A minibinder against the tryptophan synthase alpha chain

The binder covers a surface of the tryptophan synthase alpha chain made largely of loops, with strands and short stretches of helix alongside. Nonpolar side chains lie there among charged ones and exposed backbone. Every structure and binding outcome here comes from computation, and none from measurement.

Target sequence: MSNRIDTTFAKLAETNTAAFVAYVAAGDPDMERSLEIIRGLADAGADVIELGVPFSDPLADGVVNQLAADRALKAGATFTKVLQLIRDFRTTHETPIVLFTYLNPIYTYGYERFHADAAAAGADGVLLLDLPPDEAKLNAELAKSEGLKHITLIAPTSPDERIAELAKQSEGFIYALSRTGVTGAQAAPSASIGETVAKIKQHTKTPVCIGFGINTPEQAAMVASVSDGVVVGSAIVNQVDVHQNDANVAEQVAAFTKPLIDATKA

Starting binder, 74 residues: MYEFLIKTYRDKEDGKIYLIVYDVKEDKEYEKIFDNESESDNEVKIVIIELLEYFGSKGIKVKFYNGKFYIKKR

Backbone model:
Amino acid sequence: MSNRIDTTFAKLAETNTAAFVAYVAAGDPDMERSLEIIRGLADAGADVIELGVPFSDPLADGVVNQLAADRALKAGATFTKVLQLIRDFRTTHETPIVLFTYLNPIYTYGYERFHADAAAAGADGVLLLDLPPDEAKLNAELAKSEGLKHITLIAPTSPDERIAELAKQSEGFIYALSRTGVTGAQAAPSASIGETVAKIKQHTKTPVCIGFGINTPEQAAMVASVSDGVVVGSAIVNQVDVHQNDANVAEQVAAFTKPLIDATKA
Amino acid sequence: MYEFLIKTYRDKEDGKIYLIVYDVKEDKEYEKIFDNESESDNEVKIVIIELLEYFGSKGIKVKFYNGKFYIKKR
């Protein structure tokens, strides 16, 4: 077991502790600050860092994450610079890195070259948002050949047979999406999340991390109580936005995130 | 062979995410608007996955498109 993702979740399982998965756009607001931000997130206790590869047509991003990609691109982010960001991070930290990306940047860079260079830079996994089936198989094989985990994304509305298929082929961890603000918002959303986790767990031992739109320690604790981990993205990315002109942006982002991390692990 | 085109964009004036699905054969456009105050990043991703799974289950080829659509009625 040499992959950092597997090692991390194995250690967390020994203490029945949920993972904290932090998302930011790579190079937001610029490459130097982005490095400080991910170091600060790791120091605050984030167990996995998801690095969004900036792309001009982020089909599946909400406004906060689209604006983050825009900031990074305007500051000159390229995939080559994202690789250097990972190398620089590896000089000080062993926190697992998952590259969160659309297919088009990978195709443009070259599928084989992308996986080889990502692994060599120190990435541990890839999550691809918009894969057609044939491309999914090819890229999963290329990731495996380089020791990268191919992270599976599951929607709560996917048919049960589709969930079973995805879960059986999963590795590293599963990123399961959950809705916020649905009808019956006063109902116990922990039951809906728990049901999704249970459905997935019928078919795999792979850890299941929930994306729920977490903004508060109470939400983080709730999601952690019914899953193997929490994924926090837009809330953290919004802190990068509001502090983008502050010299201490990395400290502000870490300070916002620390209570969420602590609540996840309580 | 039927083809659907999918794109999203952020409108500069209202700041909202627009999801457009264009039916090439019927020359019809369908739209969903994500209100940035009530919609999360997860909701955009869930809707995109739902569309891909729906079209995939029916064997319909879908293309992601970042150019202009042409919607013409006779």
């Amino acid at each position: 077991m040499s992959n950092r993702i597997d090692t991390t979740f194995a250690k967390l399982a020994e203490t029945n502790t949920a993972a904290f998965v932090a998302y930011v756009a790579a190079g937001d607001p610029d490459m130097e600050r982005s490095l400080e931000i991910i170091r600060g997130l790791a120091d605050a206790g984030a167990d996995v860092i998801e690095l969004g590869v900036p792309f001009s047509d982020p089909l599946a991003d909400g406004v906060v994450n689209q604006l983050a990609a825009d900031r990074a691109l305007k500051a000159g982010a390229t995939f080559t610079k994202v690789l250097q960001l990972i190398r620089d991070f590896r000089t000080t930290h062993e926190t697992p890195i998952v590259l969160f990306t659309y297919l088009n940047p990978i195709y443009t860079y070259g599928y084989e070259r992308f996986h080889a260079d990502a692994a060599a830079a120190g990435a541990d996994g890839v999550l691809l948002l918009d894969l057609p089936p044939d491309e999914a198989k090819l890229n999963a094989e290329l990731a495996k050949s380089e020791g990268l985990k191919h992270i599976t994304l599951i929607a709560p509305t996917s048919p049960d047979e589709r969930i079973a298929e995805l879960a059986k082929q999963s590795e590293g961890f599963i990123y399961a999406l959950s809705r916020t603000g649905v009808t019956g918002a006063q109902a116990a959303p922990s039951a809906s999340i728990g049901e999704t986790v249970a459905k997935i767990k019928q078919h795999t031992k792979t850890p299941v991390c929930i994306g729920f739109g977490i903004n508060t320690p109470e939400q983080a604790a709730m999601v952690a109580s019914v899953s193997d981990g929490v994924v926090v993205g837009s809330a953290i990315v919004n802190q990068v936005d509001v502090h983008q002109n502050d010299a201490n942006v990395a400290e502000q982002v870490a300070a916002f995130t620390k209570p969420l991390i602590d609540a996840t692990k309580a | 062979m039927y083809e659907f085109l999918i794109k999203t964009y952020r409108d500069k004036e209202d700041g909202k995410i627009y999801l457009i699905v264009y039916d090439v054969k019927e020359d019809k456009e369908y739209e969903k608007i994500f209100d940035n105050e009530s919609e999360s990043d997860n909701e955009v991703k869930i809707v995109i996955i739902e569309l891909l799974e729906y079209f995939g289950s029916k064997g319909i080829k879908v293309k992601f498109y970042n150019g202009k659509f042409y919607i013409k009625k006779r």

The binder meets this surface mainly through its helix, with help from its strands. Replacements always refer to the binder. Each design is built on the current lead, initially the starting binder, and compared with it.

1. What follows from D41Y/V47W/I48M, all in the helix? Prediction: The design ranks worse, with no reliable placement on the target. Binder D41 had hydrogen bonded to target N65 and the G62 backbone, I48 lay against target L59 and A60, and V47 had no lasting partner. Added bulk may crowd the fit, but the effects cannot be separated.

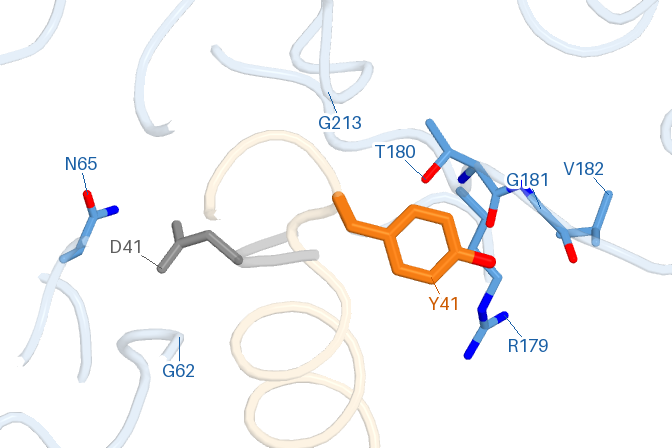
D41Y laid onto the earlier pose near target G62, N65 and R179, with the old side chain gray, the new one orange and target residues blue. The close-ups each come from a single predicted structure, whose polar contacts are dashed; the description keeps to bonds found in a majority of the models.

2. How does T8A/N42H/F64L fare, changing the helix and two strands? Prediction: Binding is expected to weaken, and the pose is uncertain. Binder N42 had hydrogen bonded to the backbone of target S178 and G211, a geometry a histidine ring may not match. T8 and F64 both touched target L59, so shrinking them could also matter.

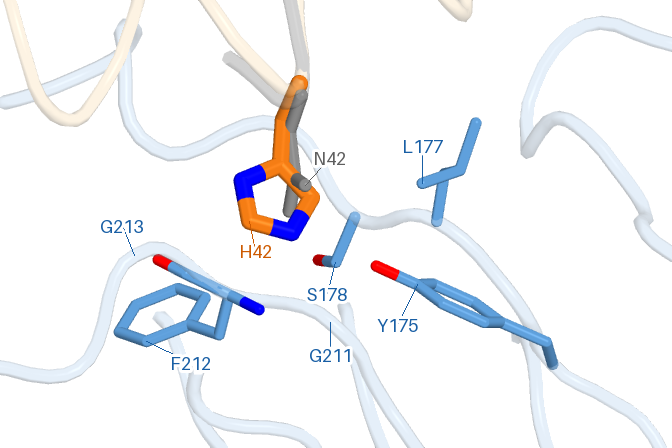
N42H near target L177, S178 and G211.

3. What about D41E/I46V/I49V in the helix? Prediction: It ranks worse and yields no dependable complex. Glutamate keeps the charge but may overreach binder D41's hydrogen bond partners. The valines shorten side chains that met target P156, L177 and R179 (I46) and L153 and A155 (I49). No single replacement can be blamed.

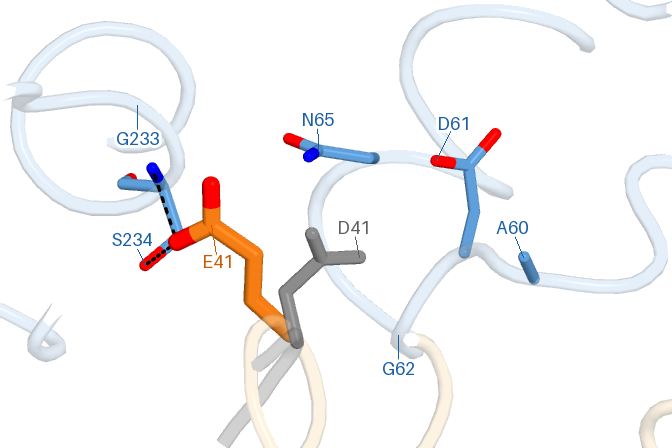
D41E near target D61, G62 and N65.

4. Where does E53V/F64L, in the helix and fourth strand, leave the binder? Prediction: Below the lead, without a trustworthy pose. Valine cannot supply binder E53's salt bridge to target R162 or its hydrogen bond to S158. F64L also appeared in design 2, so it remains a suspect.

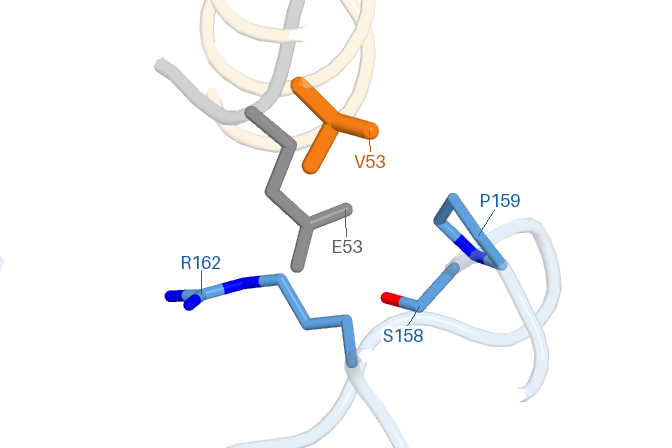
E53V near target S158 and R162.

5. What do the strand replacements K7R/N66K do? Prediction: The ranking is essentially unchanged, and the lead stays. Binder position 7 only grazes target L59 either way. K66 still touches target D57 but loses asparagine's hydrogen bond, suggesting that this bond is dispensable.

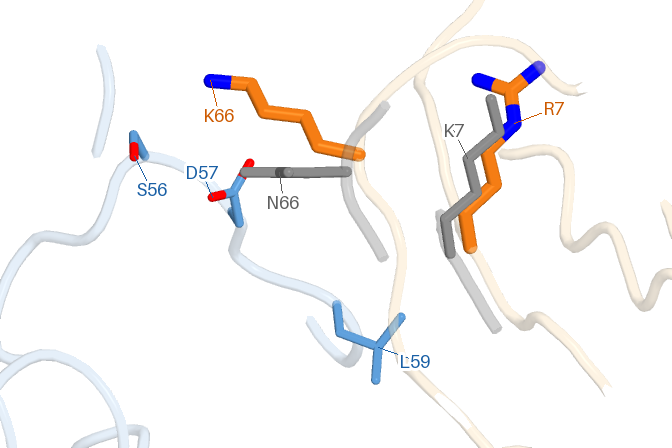
N66K and K7R near target D57 and L59.

6. How does the helix respond to K45Y/E50H? Prediction: The design is modelled to bind more weakly, its position unresolved. Binder K45 had laid its carbon chain along target F100, L129 and L177 while its amine paired with D61. E50 had paired with target R179 and hydrogen bonded to T157. Neither new ring offers the same charge.

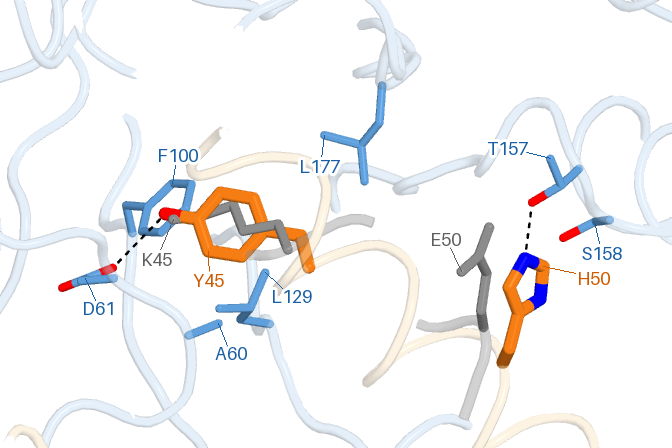
K45Y and E50H near target D61, F100 and T157.

7. What comes of E43Q/K45V, also in the helix? Prediction: This ranks worse, and no clear binding arrangement emerges. Glutamine neutralizes binder E43, which formed a salt bridge with target R179. Valine is nonpolar like lysine's stem but lacks its reach and charge. Either loss could explain the result.

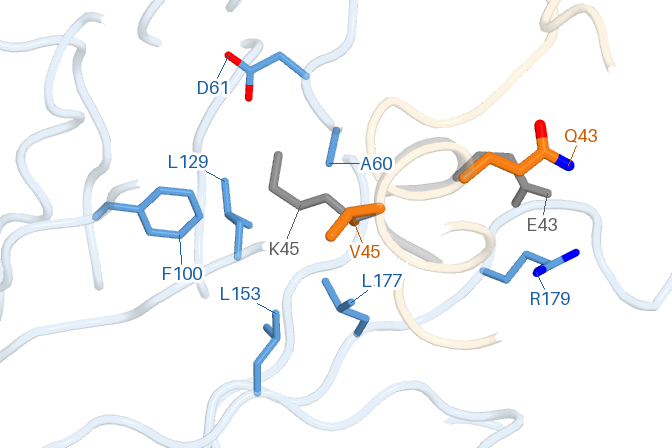
K45V and E43Q near target D61, L177 and R179.

8. What is the effect of V21I/V62T, in the second and fourth strands? Prediction: The design ranks level with the lead and is not kept. Neither binder position touches the target consistently, before or after, which probably explains the tolerance.

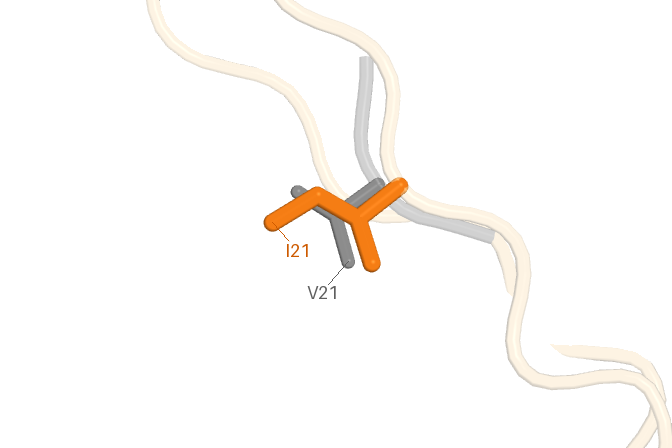
V21I, with no target residue close enough to draw.

9. How does the helix pair D41L/K45Y compare? Prediction: Weaker binding is expected, and the docking is unreliable. Leucine cannot form side-chain hydrogen bonds as binder D41 can, and tyrosine cannot replace K45's salt bridge to target D61. Removing the like-charge pairing of D41 with target D61 does not rescue this combination.

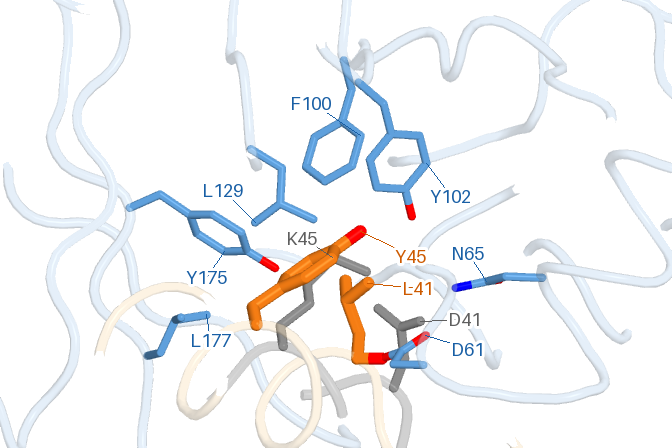
K45Y and D41L near target D61, N65 and F100.

10. What happens with T8V/E37D/I71E, in a strand, the helix and a loop? Prediction: It ranks about the same, leaving the lead in place. Binder V8 touches target A60 and gives up threonine's hydrogen bond to the L59 backbone, so that bond seems optional. Positions 37 and 71 have no regular target partner here.

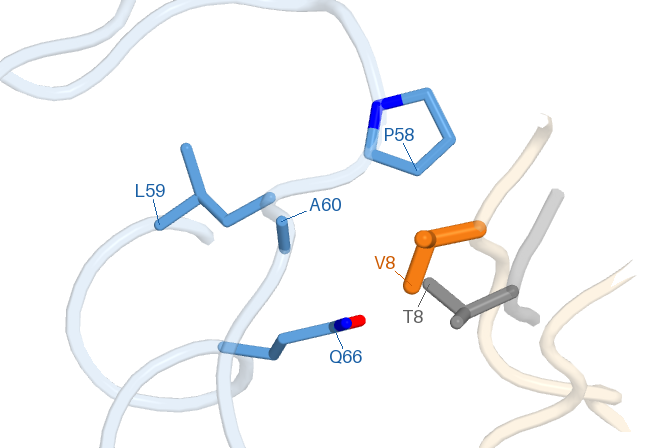
T8V near target L59 and A60.

11. And T8I/D41Q, in the first strand and helix? Prediction: The design ranks worse, with its placement in doubt. Since valine was tolerated at binder position 8, suspicion leans toward Q41, though isoleucine is bulkier. Every replacement of D41 so far is larger, and its site beside target G62 may favor a short polar group.

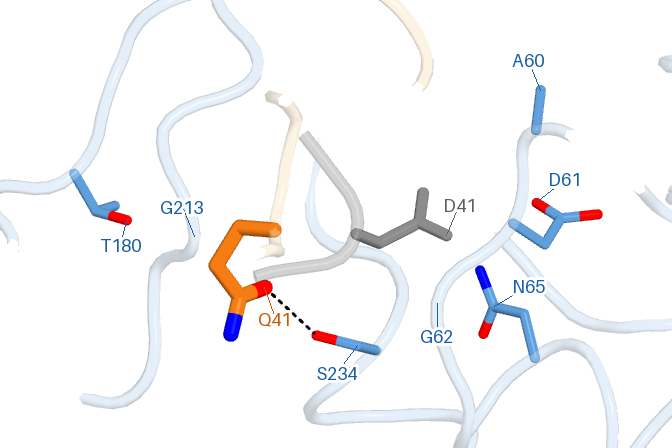
D41Q near target D61, G62 and N65.

12. What results from S38Q/G56F/F64N, in the helix and fourth strand? Prediction: It ranks better and becomes the current lead. Binder G56 had no steady contact, whereas F56 rests against target L131, P132 and P133, prolines being good partners for an aromatic ring. Q38 brushes target V182, and N64 hydrogen bonds to the D57 backbone while still touching L59. The new nonpolar contact is a plausible contributor, but it is not isolated.

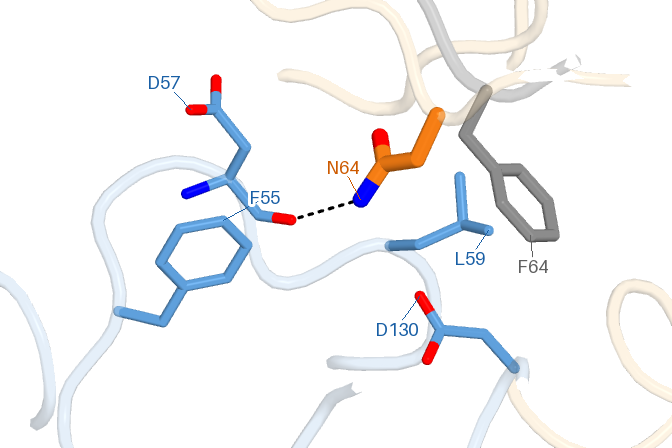
F64N near target D57, L59 and D130.

13. How does R10A/E53M, in the first strand and helix, fare? Prediction: It is predicted to bind more weakly. Binder A10 keeps a backbone hydrogen bond to target Q66 but trades contact with L67 for V63 and Q66. M53 touches target R162 without the salt bridge or the hydrogen bond to S158. Together with design 4, this hints that position 53 prefers an acid.

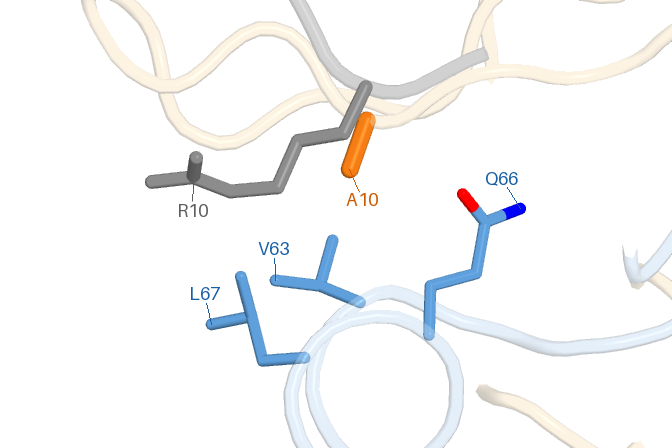
R10A near target V63, Q66 and L67.

14. What does S40A/I49V do in the helix? Prediction: Tighter binding is expected, and this design takes the lead. Binder V49 still meets target L153 and A155, while A40 has no steady contact. The pose shifts: binder T8 leaves target L59 for a backbone hydrogen bond with Q66, and E37 reaches the V64 backbone. Alanine may stabilize the helix, or valine may let it settle differently. Evidently I49V, also present in design 3, is not always harmful.

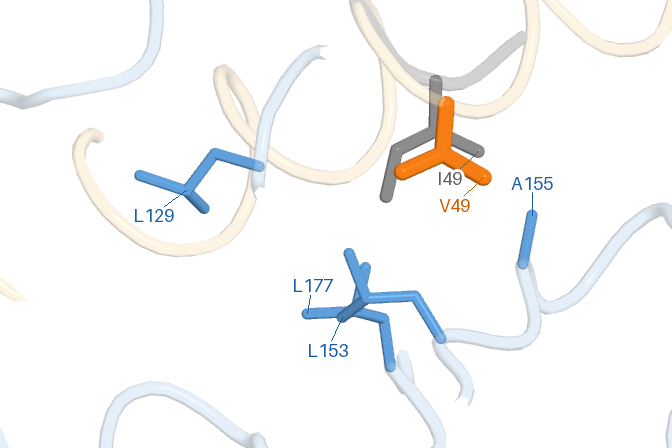
I49V near target L153 and A155.

15. What follows from E37N/F56L, at opposite ends of the helix? Prediction: The design ranks far worse. Binder E37 had hydrogen bonded to the backbone of target V63 and V64, but N37 makes no lasting contact. L56 keeps target P133 and loses R162, while Q38 leaves target G213. Weakening both ends may loosen the whole helix.

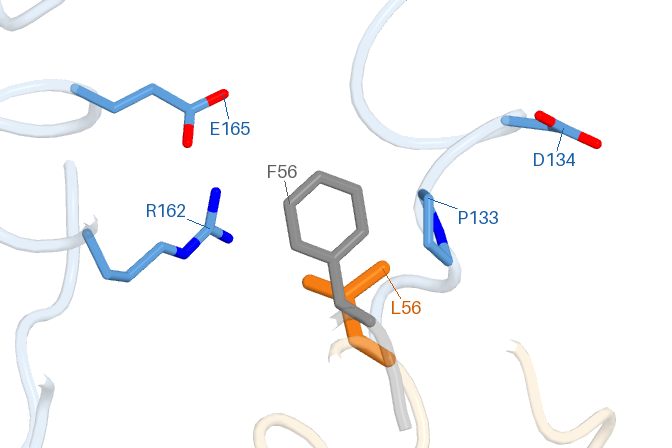
F56L near target P133 and R162.

16. How does E37D/N64F, in the helix and fourth strand, compare? Prediction: It ranks better, and both replacements carry forward. Binder D37 touches target V64 without glutamate's hydrogen bonds. The restored F64 returns to target L59, giving up N64's hydrogen bonds to D130 and E135, and binder N66 regains its bond to target D57. The contacts do not clearly explain the gain, though burying L59 may help. This also casts doubt on F64N's contribution to design 12.

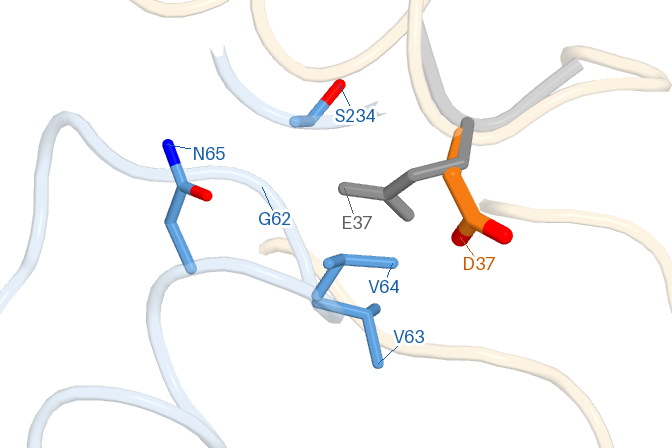
E37D near target V63 and V64.

17. What is the result of K45S/E50D in the helix? Prediction: Binding is computed to be far weaker. Binder S45 retains a hydrogen bond to the target A60 backbone and contact with L177, but loses D61, F100 and L129. D50 still bonds to target T157 but no longer pairs with R179. Both shorter side chains lose their salt bridges, suggesting that reach matters.

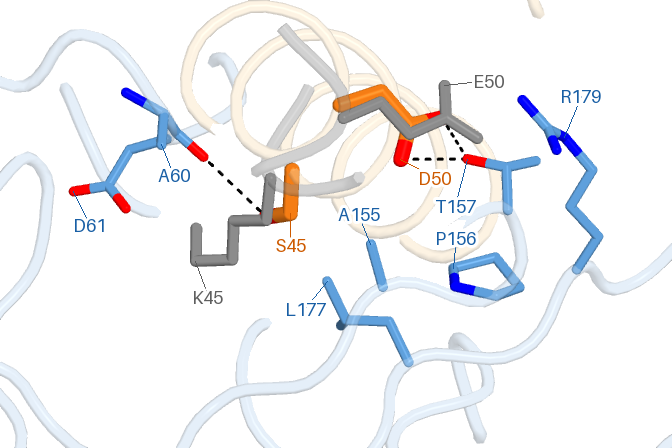
K45S and E50D near target D61, T157 and R179.

Design 16 is the best overall. It carries E37D/S38Q/S40A/I49V/G56F, ranks far better than the start, and has a confidently predicted interface.

Final binder: MYEFLIKTYRDKEDGKIYLIVYDVKEDKEYEKIFDNDQEADNEVKIVIVELLEYFFSKGIKVKFYNGKFYIKKR

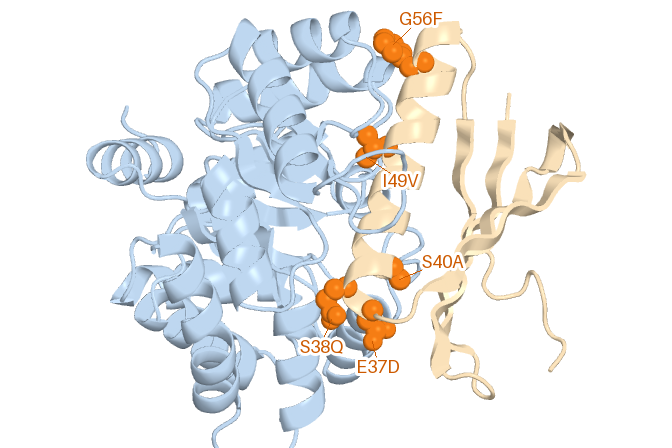
The final complex, with the target pale blue, the binder pale orange and side chains that differ from the start as orange spheres.

What does this target want? The predictions favor a helix centered on binder K45, long enough to line target F100, L129 and L177 and positively charged to meet D61. They favor short polar residues at binder 41 and 42 for target backbone hydrogen bonds, and glutamates at 43, 50 and 53 for target R179 and R162. Aliphatic residues at binder 44, 46, 48 and 49 supply nonpolar contact, with valine sufficient at 49. Around the edges, the best design has an acid at 37 beside target V64, glutamine at 38 near G213, and phenylalanines at 56 and 64 against P133 and L59.

The predictions argue against enlarging binder D41, replacing K45, shrinking F56, or removing the charge or reach of those glutamates. Because replacements were always tested in groups, each of these preferences remains an inference.